The binder covered a surface of the antibiotic biosynthesis monooxygenase from Novosphingobium sp. where a helical stretch runs alongside the edge of a sheet, offering hydrophobic side chains with charged ones at either end.

Target sequence: MAEKENWGLLGRMVAKPGKRDELIAALQESSRDVPGKLVYLIQLEQDDPDAFWINEVWADKASYDACLTMPQVGRGMEAIQSLVAGMEHRTETVPLGDFD

The starting design was a minibinder of 77 residues: SREIAQAKFEYDMTKAILKRKLADAEELRSRLLREGPGGSKETAEEASERIKSIEAEMVRLEAEFAPRLAELERRAQ

The predicted pose of the binder on its target:
């Protein structure tokens, strides 16, 4: 059995009208080359043109917490303030599988 | 709940922004002390005051988030 526990995060984010593409681009740029991020999957909602889901898998929770101190992440968060309407769902998960 | 999701997102976002602003202010202050004003609109002393303000903001963020989250989680029971 695996003794190492990866940490997952699944969320539904809603962009301001017409801003979904710009919001996603900012998020993807801020997530580039972040240590410990194993999966970063964005899935567009088919029925709501402003909504999308982000499914993340991290080496551990500490790696996620540490990414919040990275300058590129801070720049990304600042850039999305005017683009995001809200976060409607956010669930921490225990992902199963091999993510190396 | 939606309120919990929003609160956690806002906390992470605000924390990341403050960390970046602090790092930028510290780098500027260091450069001003080493090289002098060099056309900067801000003095090293002004950068020091801004650093203290950002640090105070971070302390408030941490102090306020845990009880806010606990209250929201309690309501969601």

Its first helix formed the interface and carried every edit described here. The binder's R2, A5 and Q6 lay along target residues M87 to R90, while D12 paired with the target's Y64 and R90. Binder residues F9, M13, A16 and I17 covered a hydrophobic strip including the target's L68, M77, I80 and V84, and K19 and R20 reached the target's T69 and E78, respectively. All structures and outcomes here are a model's predictions, plausible but not checked by measurement.

The first step combined R2Y, F9V and A16V, and predicted binding was far weaker than for the starting design. No reliable pose emerged. The binder's F9 had packed against target M13, I80, V84 and M87, and A16 against target L68, V73 and M77. Valine may have been too short at one site and too bulky at the other, and it is a poor helix former.

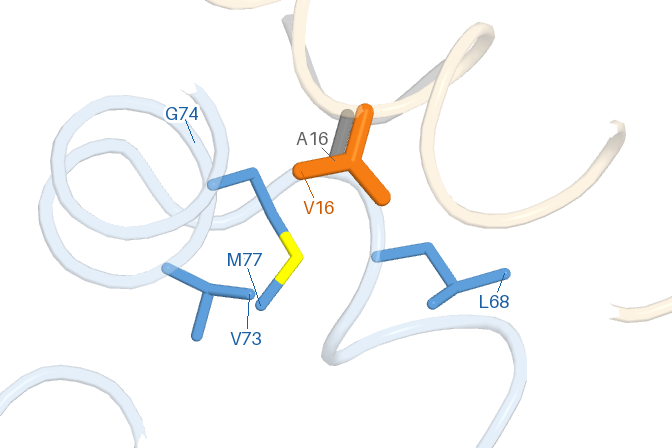
A16V beside target L68, V73, G74 and M77, with the old side chain gray, the new one orange and target residues blue. Each close-up shows one of several predicted models, with close polar atoms joined by dashes; the discussion ignores those that don't recur across predictions.

A5H with F9L was predicted to be severely damaging, and the model could not place the binder with confidence. The binder's A5 had sat against target M87, H89 and R90, where a histidine ring might not fit, while leucine offered less hydrophobic surface than F9.

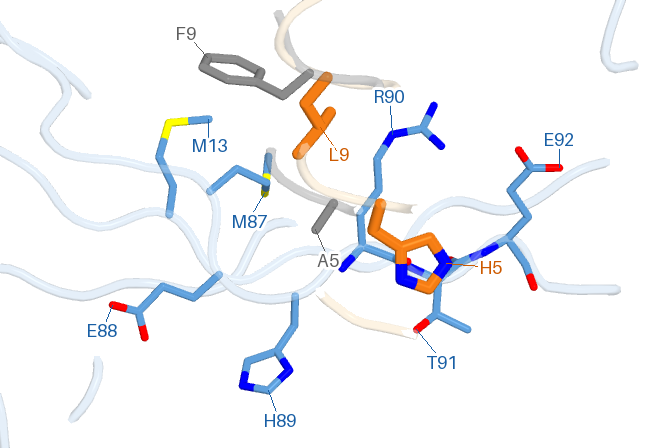
A5H and F9L, laid onto the earlier pose, near target M13 and M87 to E92.

The next step, R2V with K21F, was strongly disfavored by the calculation and yielded no dependable complex. The binder's R2 had rested on target E88, and K21 only grazed target E78. Removing positive charges near these glutamates may have mattered, but such modest contacts did not explain so large a loss.

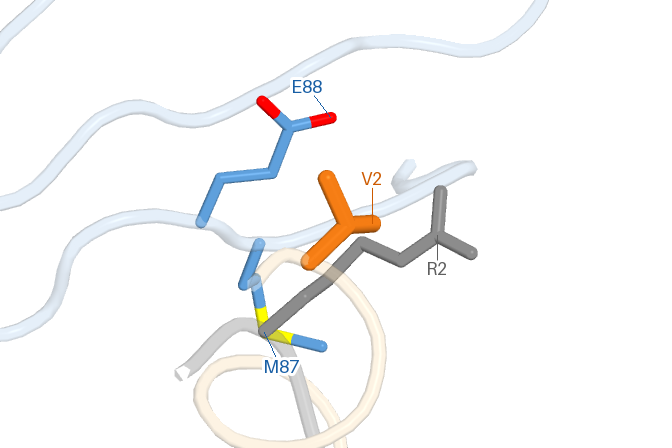
R2V next to target M87 and E88.

Pairing A5L with A16V gave a variant predicted to bind far more weakly. Its position on the target was uncertain. Both binder alanines had faced the target directly, so larger branched side chains could have held the helix away from the surface.

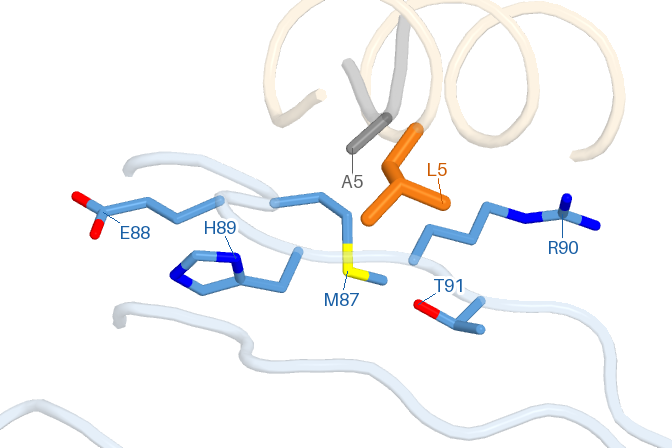
A5L, laid onto the earlier pose, beside target M87 to T91.

R2M, I17V and K19E together were predicted to be tolerated, with essentially no change, and the starting design remained the running best. The binder's M2 still packed on target E88 and E19 on target T69, suggesting that neither site required a positive charge. Binder V17 lost target Q81 but kept its hold on M77 and E78.

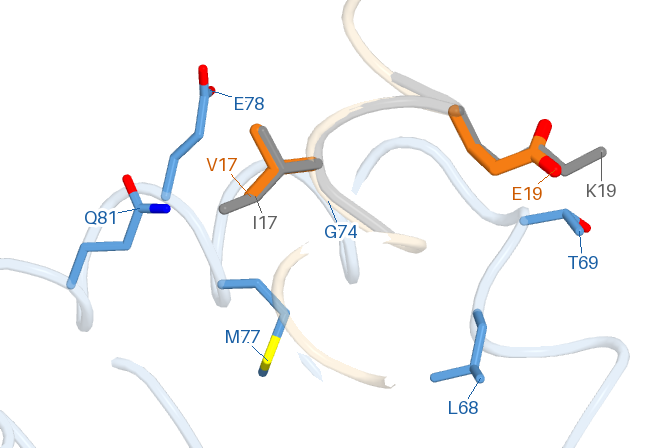
I17V and K19E with target L68, T69, M77, E78 and Q81.

A variant carrying A5P, A16V and K21R underperformed badly in silico, with no trustworthy pose. Proline lacks the backbone hydrogen donor a helix needs and could have distorted the segment facing target H89 and R90. Valine at binder position 16 was again a suspect, whereas K21R preserved a peripheral charge.

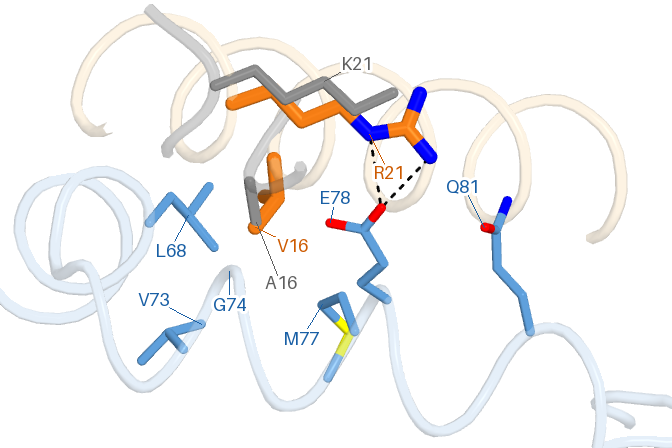
A16V and K21R near target L68, V73, M77, E78 and Q81.

With A5R and R20E, predicted binding was much weaker, and the binder found no clear placement. Both edits risked repulsion. One put an arginine beside target R90, and the other put a glutamate where binder R20 had formed a salt bridge with target E78.

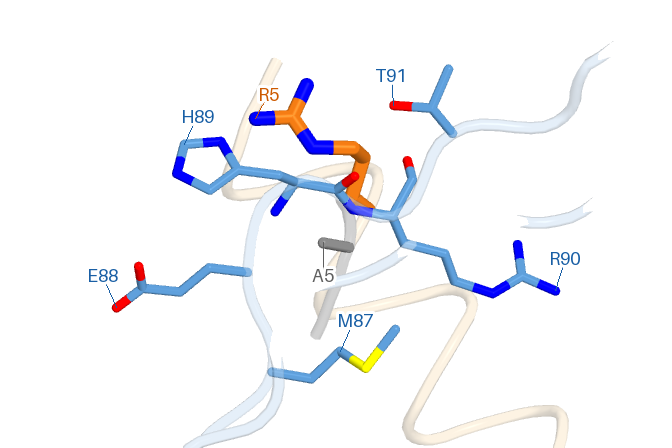
A5R alongside target M87 to T91.

The calculation also heavily disfavored A5K, M13A and K19L in combination, and the pose was unresolved. Lysine brought positive charge toward target R90, and shortening the binder's M13 probably uncovered target M77 and I80. The share due to leucine beside target T69 was unknown.

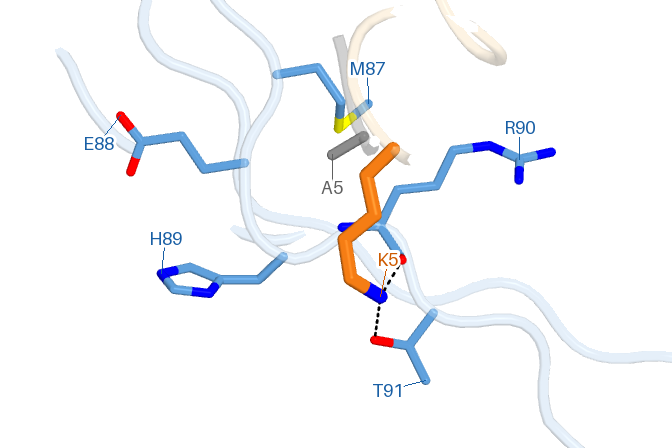
A5K facing target M87 to T91.

Next came R2K, D12W and R20S, which were predicted to be highly damaging. No credible complex resulted. The binder's D12 had hydrogen-bonded to target Y64, packed on Y64 and L68, and formed a salt bridge with R90, an arrangement a bulky, uncharged tryptophan was unlikely to reproduce. Serine also removed the charge that had paired with target E78.

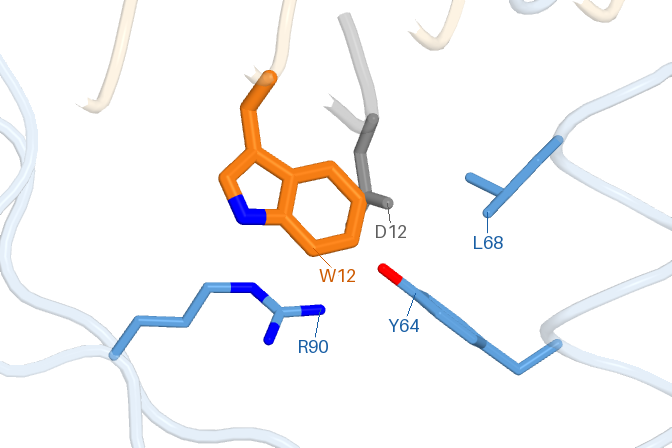
D12W among target Y64, L68 and R90.

A5D, R20M and E35D produced a design predicted to bind more tightly, and it became the running best. The binder's D5 packed on target E88, H89 and R90 and hydrogen-bonded to the backbone of the latter two. A short carboxylate is well suited to accepting hydrogen bonds from exposed backbone.

Binder M20 gave up the salt bridge but lay across target P71, G74, R75 and E78, while D35 had no stable contact. Elsewhere, binder R2 slipped off target E88 and binder F9 off target I80. The new contacts at positions 5 and 20 plausibly explained the gain, although neither edit was tested alone.

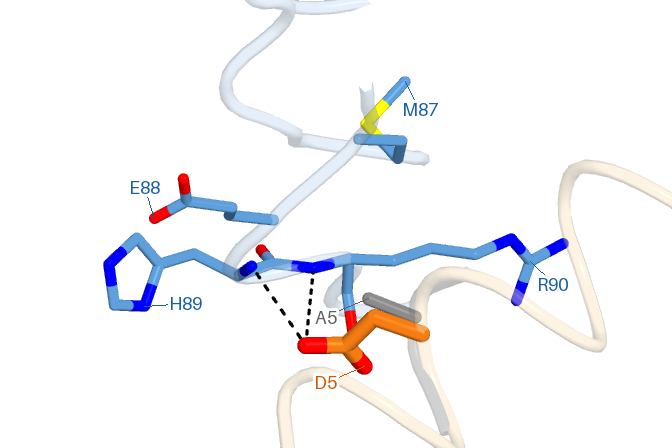
A5D against target M87, E88, H89 and R90.

Adding K8Q and K21Y to that design made predicted binding far weaker and left the pose in doubt. Glutamine should have eased the like-charge pairing of binder K8 with target R90, but K8 had also packed there. In the running best, binder K21 formed a salt bridge with target E78, and losing it may have contributed.

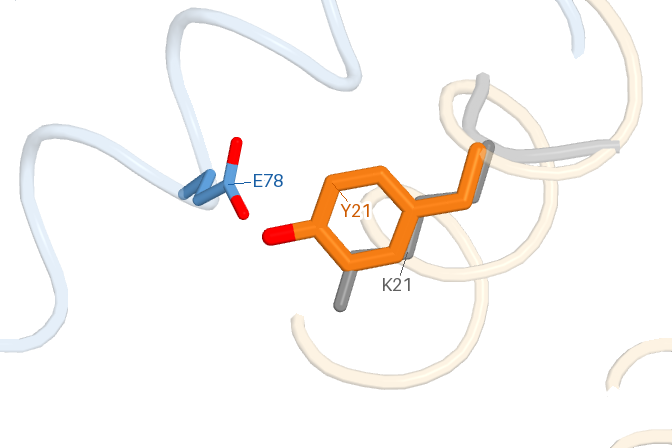
K21Y, laid onto the earlier pose, near target E78.

K19Y with A23L outperformed the running best in silico, and both edits were carried forward. The binder's Y19 packed on target T69, as lysine had. Where binder A23 had only brushed target P71, leucine packed against it. This suggested a benefit from extending the hydrophobic contact along the helix, though the tyrosine could also have helped.

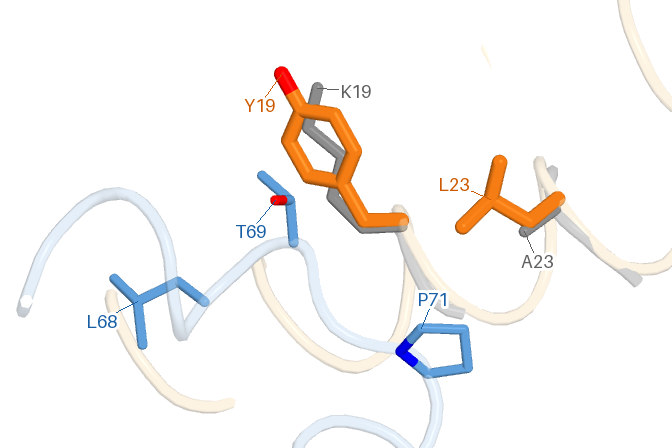
K19Y and A23L with target L68, T69 and P71.

The combination of R2Y, D5E and Y19H left predicted binding about the same and was not kept. The binder's E5 traded the backbone hydrogen bonds for a salt bridge with target R90 and came near the like-charged target E92, which binder K8 now paired with. Binder H19 stayed on target T69, while Y2 left target E88, where R2 had settled again, and only skimmed M87. Binder F9 lost target V84, and binder M13 lost target I80. The gains and losses apparently balanced.

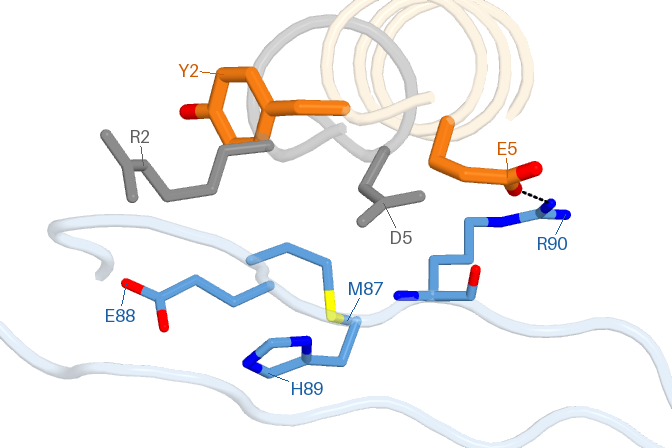
D5E and R2Y beside target M87, E88, H89 and R90.

F9A with D12L was predicted to do major damage, and no convincing pose remained. Alanine removed the ring that had covered target M13, V84 and M87. Leucine could supply neither the hydrogen bond to target Y64 nor the salt bridge to target R90.

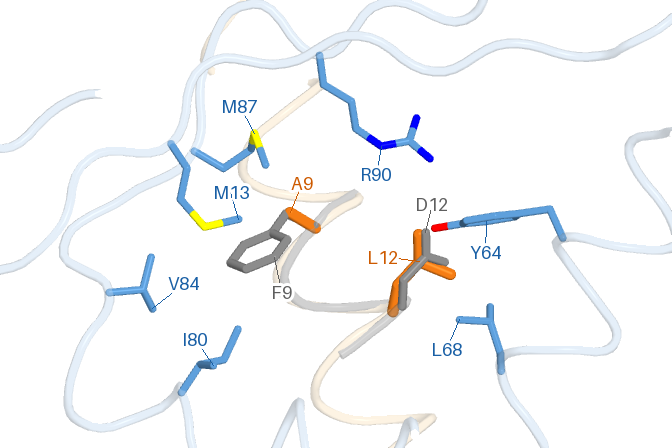
F9A and D12L, laid onto the earlier pose, with target M13, Y64, L68, V84, M87 and R90.

For Q6H, D12Q and M13L, predicted binding fell far below that of the running best. The binder's H6 lost the hydrogen bond to the backbone of target M87, and Q12 made only glancing contact with target Y64, L68 and R90. Binder L13 kept target M77 and I80 and added Q81, so the lost polar interactions seemed the likelier cause.

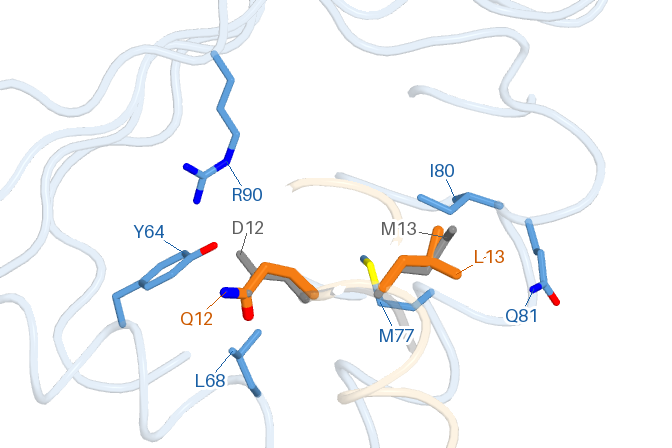
D12Q and M13L among target Y64, L68, M77, I80, Q81 and R90.

I17N and M20Y together were strongly disfavored by the calculation. The binder's I17 had packed on target M77, E78 and Q81, which the polar asparagine scarcely reached. Binder Y20 retained the methionine's contacts with target P71, G74 and R75. Since valine had been tolerated at position 17, the loss of hydrophobic character there was a reasonable explanation.

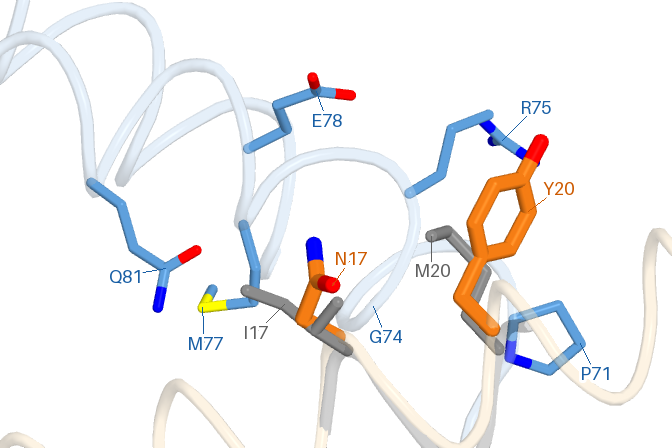
M20Y and I17N near target P71, G74, R75, M77, E78 and Q81.

A step with D12N and K15H underperformed by a wide margin in silico. Although similar in shape to aspartate, the binder's N12 lost the hydrogen bond and salt bridge and only grazed target Y64 and R90, pointing to a role for the charge. Binder H15 lost lysine's faint contact with target L68, and A16 also came off that residue. Binder K21 regained a salt bridge with target E78, evidently without compensating.

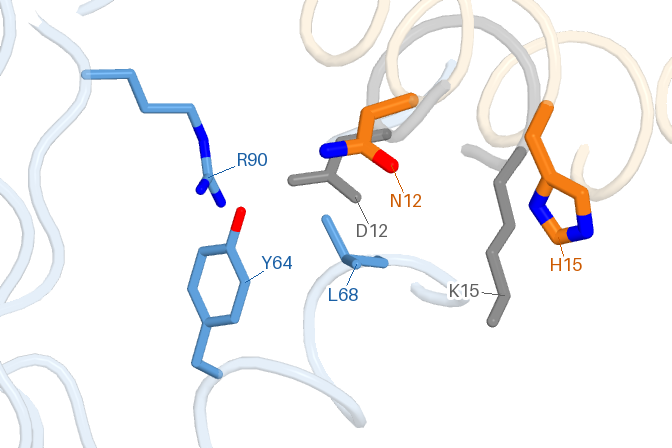
D12N and K15H with target Y64, L68 and R90.

K8Y, F9L and D12N were predicted to bind more weakly than the running best. This time the binder's N12 kept the hydrogen bond to target Y64 and the packing on L68, though not the salt bridge. Binder Y8 packed on target R90 without a like charge, which may have softened the loss. Binder L9 rested on target G86 and M87 but left target M13 and V84, with the binder's own M13 taking over V84. Binder D5 also stopped packing on target H89.

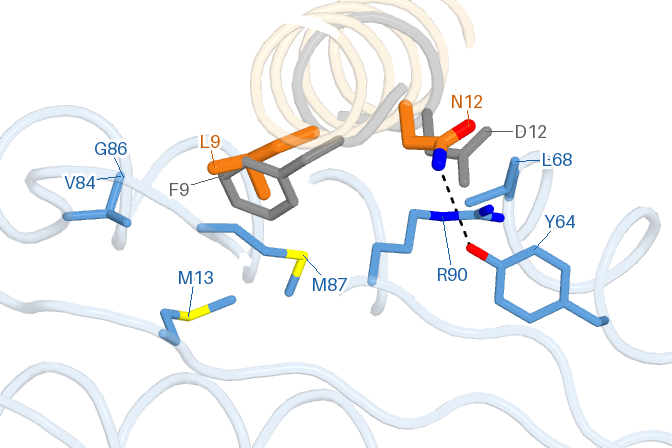
F9L and D12N among target M13, Y64, L68, V84, G86, M87 and R90.

The best design overall carried A5D, K19Y, R20M, A23L and E35D. It was predicted to bind far more tightly than the starting design, with a confidently modelled interface.

Its sequence was: SREIDQAKFEYDMTKAILYMKLLDAEELRSRLLRDGPGGSKETAEEASERIKSIEAEMVRLEAEFAPRLAELERRAQ

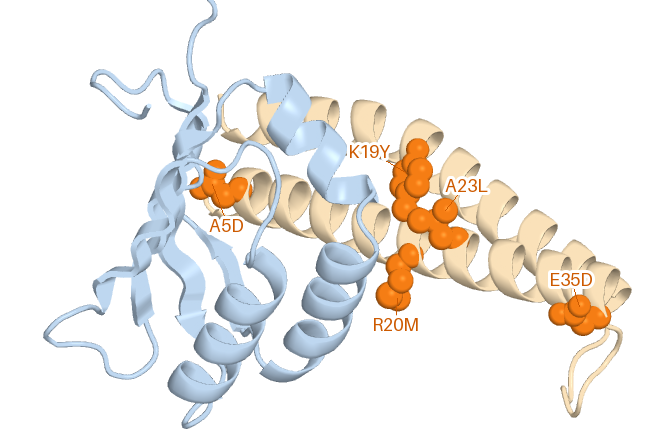
The whole final complex, with the target pale blue, the binder pale orange and side chains that differ from the start shown as orange spheres.

On this target, the predictions favor a helix with acidic anchors on either side of target R90, although the edits always came in groups and each preference is an inference. Binder position 12 appears to need aspartate, linking target Y64 and R90, since every variant replacing it lost ground. Position 5 suits aspartate against the target backbone or glutamate paired with R90, and Q6 supplies a hydrogen bond to the backbone of target M87.

Along the hydrophobic strip, the predictions favor phenylalanine at binder position 9, a sizeable nonpolar residue at 13, alanine at 16, and isoleucine or valine at 17. Methionine at 20 and leucine at 23 extend the packing to target P71, while positions 2 and 19 look permissive. The calculations argue against basic residues, bulky neutral ones or proline at 5, a smaller side chain at 9, valine at 16 and asparagine at 17. They also suggest caution in replacing the binder's K21 near target E78.